The target was a DUF86 domain-containing protein from Cyanophyceae.

Target sequence: MMERQLAEFLQDILDTIADIETFTDNVEFEAFQVNREKVLAVIKSIEILGEAVKKVPDYIRSQYPDIPWRSIAGMRDVLVHEYWGIDVNIIWATVQEGLPSLKAAIAEIATDVSES

Starting nanobody, numbered sequentially along the chain: EVQLVESGGGVVQPGGSLRLSCAASGFTFSKAVMYWYRQAAGIERELIASIISSGSTKYVDSVKGRFTISRDNSENTMYLQMNSLRAEDTGLYYCAKLKNPLLVPKDYLKDENLVWGQGTLVTVSS

Modelled complex:
């Protein structure tokens, strides 16, 4: 029961990352930042990702302390900033620099859970 | 380990130019957002410029048109070309990157969320 729920949460995380990858595939930042529909889709997916991560139980989080669980769960705080477009820059940095390592880590957890 | 090493600071007269460099290691530089900060004596560091992975840039008003941030991803190096220097540009100049590129709270550019170099001193004096 608990292992099946955990596997579902982990799969939800992976599916959400895959959605974000699809939305940004072969897209340059200049095109991304002016595509309001795509920016909003990525923002919503980041919110979904943060909610899914909240469901990962503490005993899993303690086994993977290098994953920044609190930061991931708080990703909803990406807000439009009037001077810098800082939230668009952070959205882009999350997609380009952050998500690949998170994807790899979650996939490893999912494999470990399925084999136990 | 993430390491950032600034260089290129020095003493210059008002109206002069300097080019700062930031040599980076320990992370995938080509994917990272990089920042330049400066700190005058007795005050907090201030963000002055940023450059994202694609090369797109942003500046604070006080340096816009005078400073140019750039990057060379093949050399893992970011630059700051400073022209038309003024006395108020005097200070320590730091390069920085986010410690954790996964999204952070609304105050993500606070000092504790960034990796810093040691700084390079720029002195603008007549």
């Amino acid at each position: 029961m608990m292992e099946r729920q955990l596997a579902e949460f982990l799969q939800d995380i992976l599916d959400t990352i895959a959605d974000i990858e699809t939305f940004t595939d072969n897209v340059e930042f200049e095109a991304f930042q002016v595509n309001r529909e795509k920016v909003l889709a990525v923002i919503k997916s980041i919110e979904i990702l943060g909610e899914a991560v909240k469901k990962v139980p503490d005993y899993i989080r303690s086994q993977y302390p290098d994953i920044p669980w609190r930061s991931i769960a708080g990703m909803r705080d990406v807000l439009v900033h009037e001077y810098w477009g800082i939230d668009v820059n952070i959205i882009w940095a999350t997609v380009q620099e952050g998500l690949p390592s998170l994807k790899a880590a979650i996939a490893e957890i999912a494999t470990d859970v399925s084999e136990s | 380990e993430v390491q950032l090493v600034e260089s290129g600071g020095g003493v210059v007269q008002p109206g002069g130019s300097l080019r700062l460099s930031c040599a980076a290691s320990g992370f995938t530089f080509s994917k990272a957002v990089m920042y330049w900060y400066r700190q005058a004596a007795g005050i907090e560091r201030e963000l002055i410029a940023s450059i994202i992975s694609s090369g797109s840039t942003k500046y604070v008003d006080s340096v816009k048109g005078r400073f140019t941030i750039s990057r060379d991803n093949s050399e893992n190096t970011m630059y700051l070309q400073m022209n038309s220097l003024r006395a108020e540009d005097t200070g320590l100049y730091y390069c920085a990157k986010l410690k954790n590129p996964l999204l952070v709270p609304k105050d993500y550019l606070k000092d504790e969320n960034l990796v810093w170099g040691q700084g390079t001193l720029v002195t603008v004096s007549s």

All structures and binding effects reported here were predicted by computation, and none was measured in the laboratory.

## Candidate 1: L102Q

L102Q replaced a leucine in the binder's CDR3 with a polar glutamine. The starting design had no reliable pose, so the leucine's contacts were unknown. The candidate was inferior by the score, and the start remained the running best. The glutamine variant could not be placed reliably either, leaving no contacts to explain the loss.

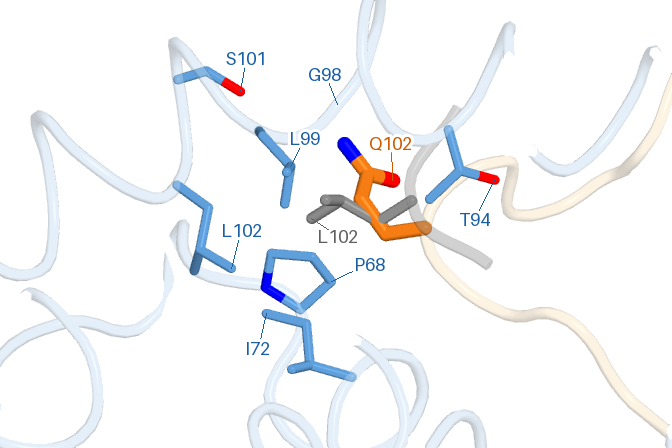
Binder mutation L102Q, with the old side chain in gray, the new one in orange, and target residues including P68, I72 and G98 in blue. Only one of the repeated predictions is pictured each time, with dashes for its possible hydrogen bonds; the discussion ignores those that don't recur across predictions.

## Candidate 2: K31I

K31I exchanged a CDR1 lysine, whose contacts were also unknown, for a hydrophobic isoleucine. The result was a predicted loss, and the lysine was kept. The binder still lacked a dependable pose, so the cause remained open.

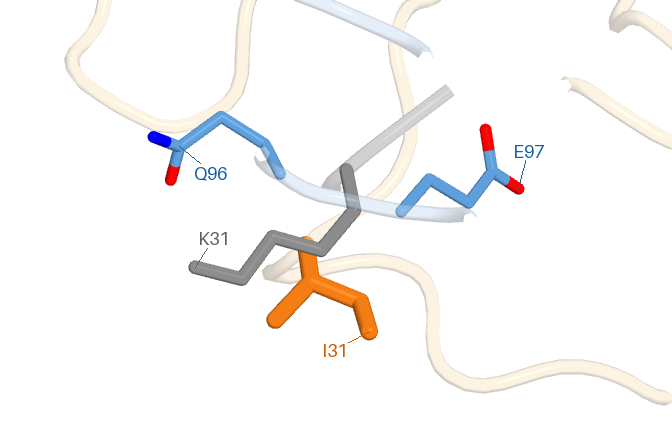
Binder mutation K31I beside target Q96 and E97.

## Candidate 3: N100L

N100L put leucine in place of a CDR3 asparagine that had no assignable contacts. The candidate was level with the running best and was not carried forward. The leucine was modelled against target P68, I72, G98 and S101, but acquiring these contacts brought no predicted advantage.

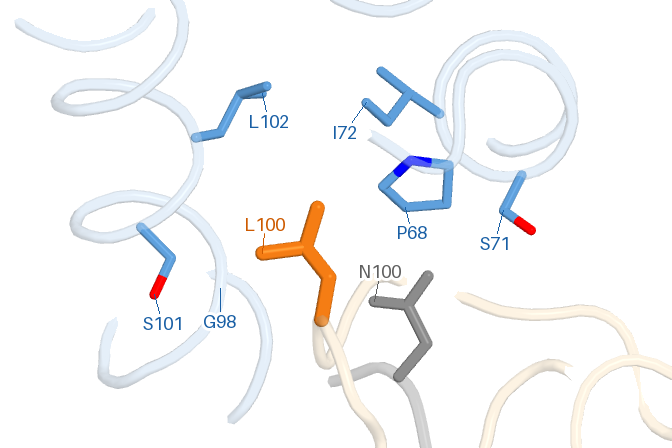
Binder mutation N100L near target P68, I72, G98 and S101.

## Candidate 4: I52N

I52N replaced a CDR2 isoleucine, likewise without defined contacts, with asparagine. This candidate was superior by the score and became the running best. The binder now had a credible pose, in which N52 lay against target F29 and N89 and hydrogen-bonded to the latter. An amide probably suited this site because it could pair with the target's asparagine, as a hydrocarbon side chain could not.

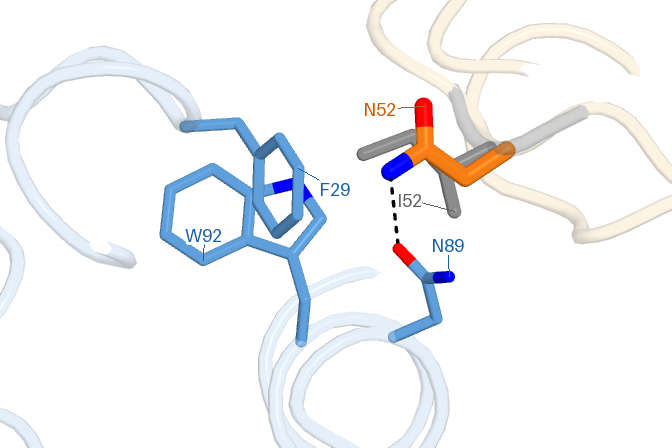
Binder mutation I52N with target F29, N89 and W92.

## Candidate 5: L102Y

L102Y introduced tyrosine in CDR3, where the leucine of the running best touched target I72, M75, G98 and L102. The mutation gave a predicted gain and was carried forward with I52N.

The tyrosine contacted target P68, I72, M75 and G98 and hydrogen-bonded to the G98 backbone. Nearby, binder N100 gained a hydrogen bond to target S71, and binder L103 gained contact with target I46 and M75. The larger ring may have filled this mostly nonpolar patch better and helped seat the surrounding loop.

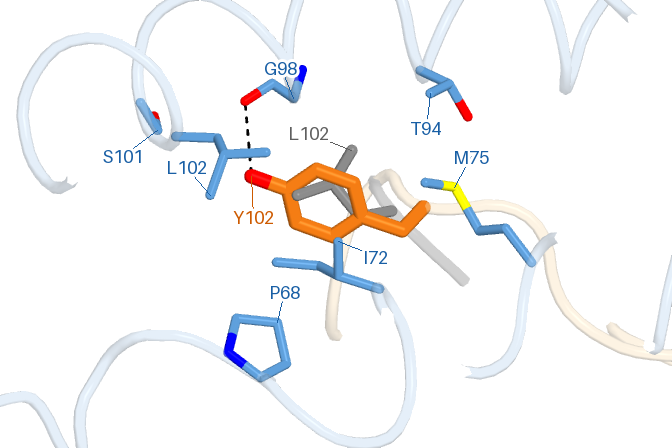
Binder mutation L102Y among target P68, I72, M75 and G98.

## Candidate 6: K106R

K106R substituted arginine for a CDR3 lysine that rested against target E82. The score was essentially unchanged, and the lysine stayed. Arginine retained the contact and added a hydrogen bond to E82 through its own backbone. The two long, positive residues appeared interchangeable beside this glutamate.

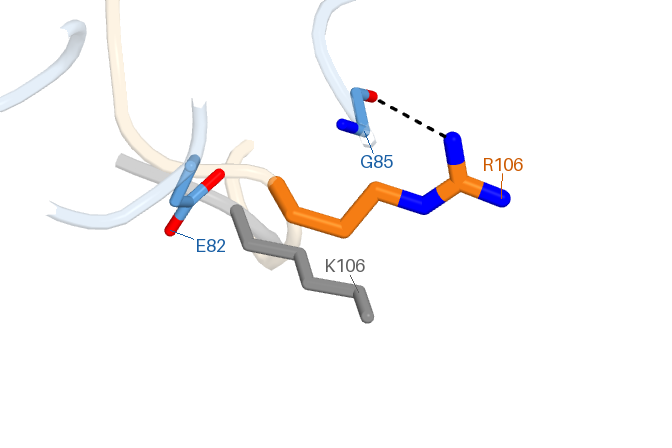
Binder mutation K106R beside target E82 and G85.

## Candidate 7: A32I

A32I enlarged a CDR1 alanine that only grazed target E97. A large predicted loss followed, and the mutation was discarded. Isoleucine made fuller contact with E97, but binder K97 lost its salt bridge to that glutamate, and binder K31 lost contact with target Q96. The branched side chain probably crowded the site and displaced interactions worth more than its own.

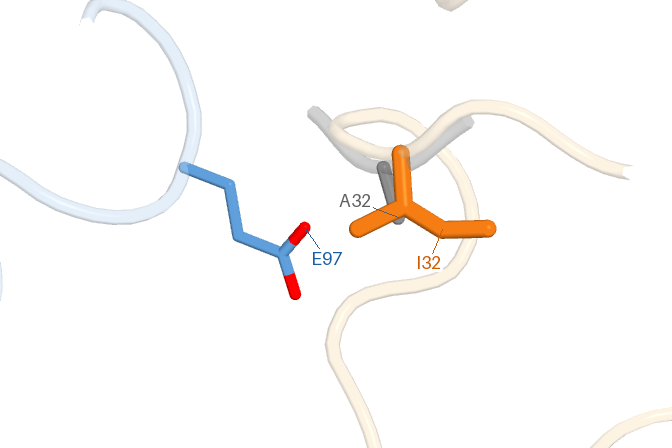
Binder mutation A32I next to target E97.

## Candidate 8: S53V

S53V placed valine at a CDR2 position where serine hydrogen-bonded to target W92. The candidate was far inferior by the score, so serine was retained. No trustworthy pose was obtained. Loss of the hydroxyl, added bulk or both could have been responsible.

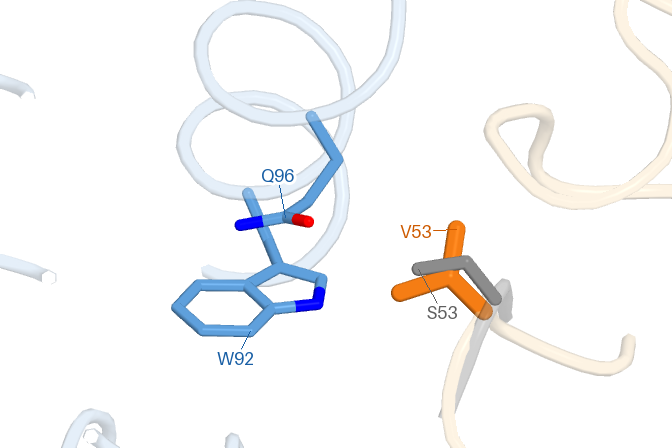
Binder mutation S53V, laid onto the earlier design's pose, with target W92 and Q96.

## Candidate 9: Y102F

Y102F removed the hydroxyl from the CDR3 tyrosine, which contacted target P68, I72, M75 and G98 and hydrogen-bonded to the G98 backbone. There was no clear predicted gain or loss, and tyrosine remained in the running best.

Phenylalanine lacked the hydrogen bond but kept the packing partners and added target T94 and L102, while binder L103 lost contact with target I46. Aromatic packing therefore seemed to matter more than the hydroxyl. This reading also fitted the earlier predicted loss with glutamine, although that variant had no defined pose.

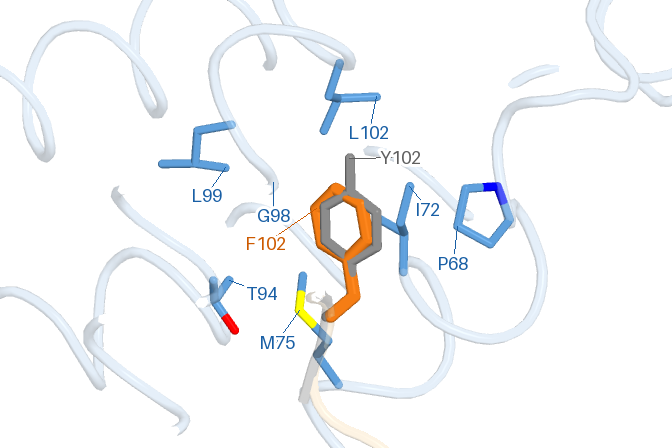
Binder mutation Y102F among target P68, I72, M75, T94, G98 and L102.

## Candidate 10: A32R

A32R introduced arginine at the CDR1 alanine that lightly touched target E97. The predicted loss was large, and alanine was again kept. The variant could not be positioned with confidence, despite offering a positive charge near a glutamate. Together with A32I, this suggested that the position had little room for a larger side chain, whether nonpolar or charged.

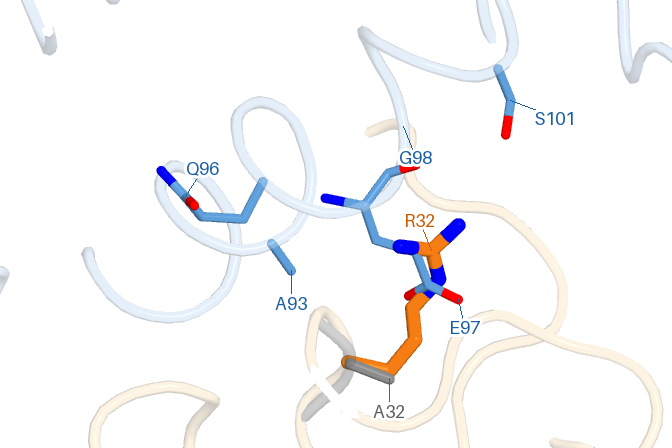
Binder mutation A32R, laid onto the earlier design's pose, near target A93, Q96 and E97.

## Candidate 11: S54A

S54A removed the hydroxyl of a CDR2 serine that lay against target F29 and hydrogen-bonded to target W92. The candidate was comparable by the score and was not adopted. Alanine preserved the F29 contact without the hydrogen bond, while binder Y102 gained a hydrogen bond to target S101. The serine's bond was apparently either dispensable or offset by the new one.

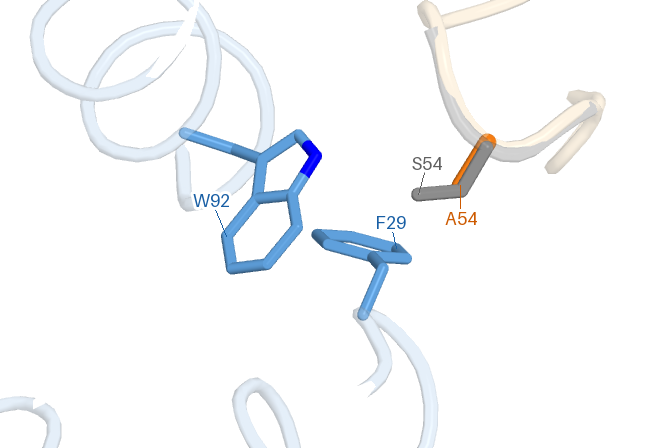
Binder mutation S54A with target F29 and W92.

## Candidate 12: Y35T

Y35T exchanged a CDR1 tyrosine, in only marginal contact with target I90, for the smaller threonine. The candidate proved far inferior by the score and was dropped. It had no reliable pose, and the tyrosine's slight contact did not explain so large an effect. The ring may instead have supported the binder's own loops.

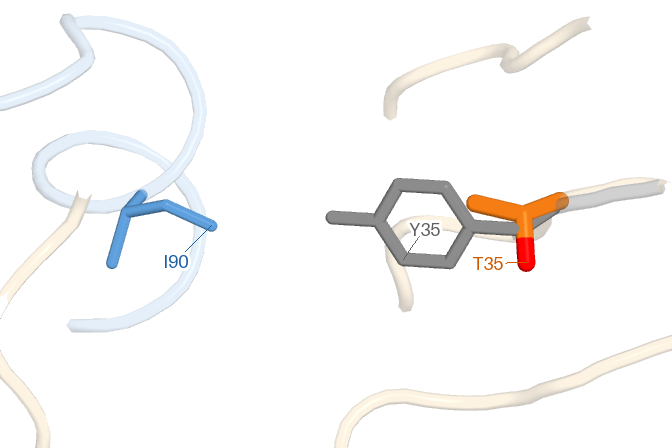
Binder mutation Y35T, laid onto the earlier design's pose, beside target I90.

## Candidate 13: V33L

V33L lengthened a CDR1 valine that just reached target A93. This brought a predicted gain, and the mutation joined I52N/L102Y in the running best. Leucine packed against target N89, I90 and A93. Its extra reach probably closed a gap over this helix, whereas the adjacent binder position 32 had not tolerated the larger residues tried.

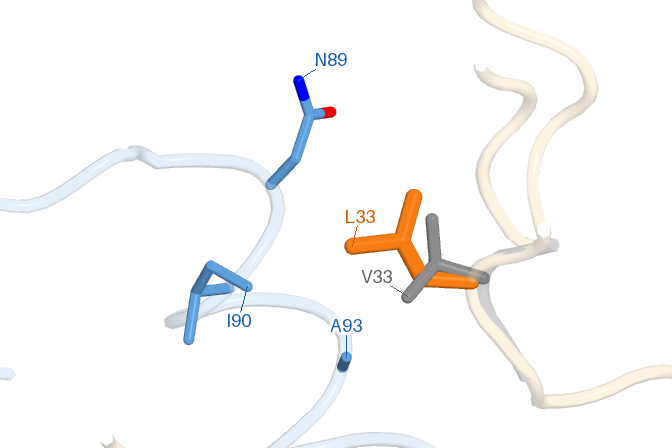
Binder mutation V33L with target N89, I90 and A93.

## Candidate 14: P101G

P101G substituted glycine for a CDR3 proline that sat against target E97 and G98. The candidate was inferior by the score, and proline was retained. Glycine only skimmed target A93, T94, E97 and G98. Removing the ring likely cost both close packing and a restraint on the loop's backbone.

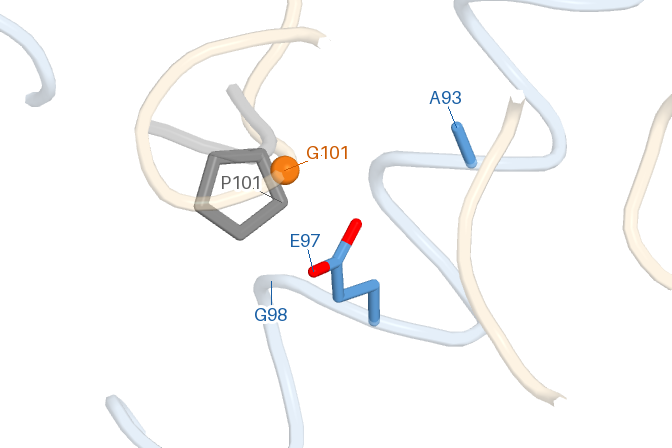
Binder mutation P101G near target A93, E97 and G98.

## Candidate 15: P101Y

P101Y replaced the same proline, in contact with target E97 and G98, with tyrosine. The outcome was a predicted loss, leaving the running best unchanged. Tyrosine touched target T94, E97 and G98, hydrogen-bonded to E97, and bonded through its backbone to T94. These added contacts did not account for the result. Since both a smaller and a larger residue fell short, proline's backbone constraint was plausibly what mattered.

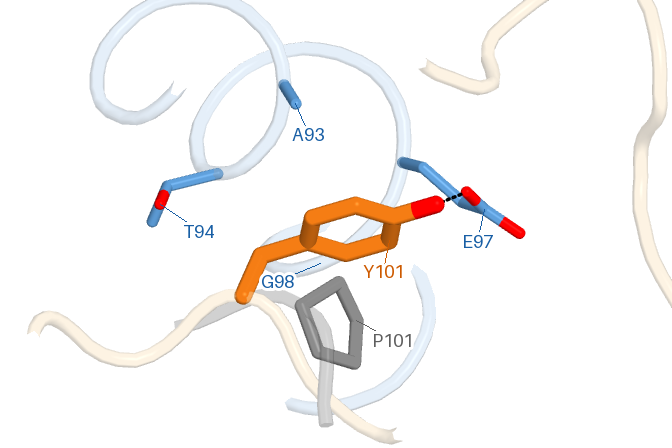
Binder mutation P101Y near target A93, T94, E97 and G98.

## Candidate 16: Y108D

Y108D put a short, acidic aspartate in place of a CDR3 tyrosine that leaned on target I90. The candidate was superior by the score and became the running best. Aspartate made no persistent target contact, but binder L109 now reached target I90, and binder P105 reached target E82. The benefit was probably indirect, with removal of the ring allowing neighboring residues to settle onto the target.

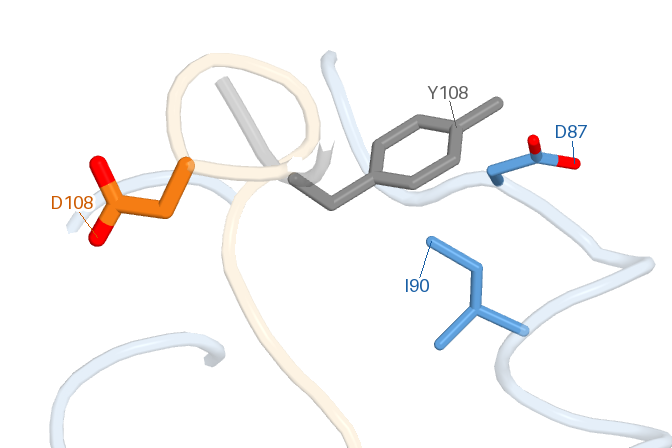
Binder mutation Y108D with target D87 and I90.

## Final design

The best design overall carried V33L/I52N/L102Y/Y108D. It was far superior to the start by the score, and its interface was predicted with confidence.

Final sequence: EVQLVESGGGVVQPGGSLRLSCAASGFTFSKALMYWYRQAAGIERELIASINSSGSTKYVDSVKGRFTISRDNSENTMYLQMNSLRAEDTGLYYCAKLKNPYLVPKDDLKDENLVWGQGTLVTVSS

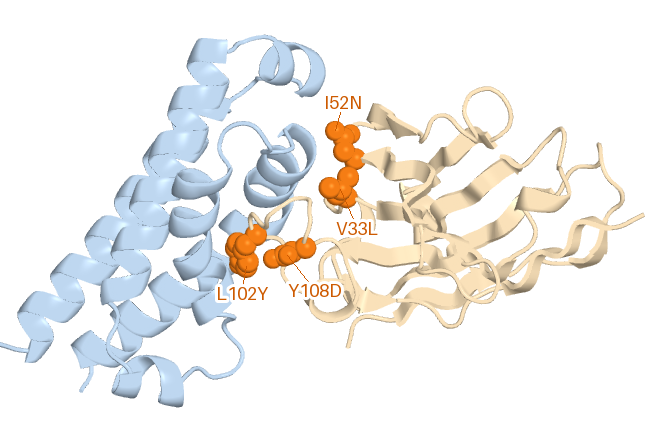
The whole final complex, with the target in pale blue, the binder in pale orange and the side chains that differ from the start as orange spheres.

## What the predictions favored

The predictions favored a hydrophobic stretch of CDR3 laid across the target's helices. Binder position 102 did best with an aromatic ring, tyrosine or phenylalanine, against target P68, I72, M75 and G98, and position 101 did best with proline. In the final model, binder L103 covered target M75, V78, L79 and I90, with binder P105 and L109 extending the packing, although these positions were not varied. At binder position 108, aspartate was preferred to tyrosine despite making no steady contact.

In the other loops, the preferred residues were leucine at binder position 33, against target N89, I90 and A93, asparagine at 52, bonded to target N89, and serine at 53, bonded to target W92. Modelled salt bridges joined binder K58 to target D87 and binder K97 to target E97. Binder positions 54 and 106 tolerated conservative changes.

The changes to avoid in the binder, by these predictions, were added bulk at A32, valine at S53, threonine at Y35, and glycine or tyrosine at P101. Isoleucine at 31 and glutamine at 102 were also disfavored, though tested only in the starting design. Overall, the predictions favored side chains that fitted the available space and preserved neighboring interactions, and extra contacts alone did not ensure a gain.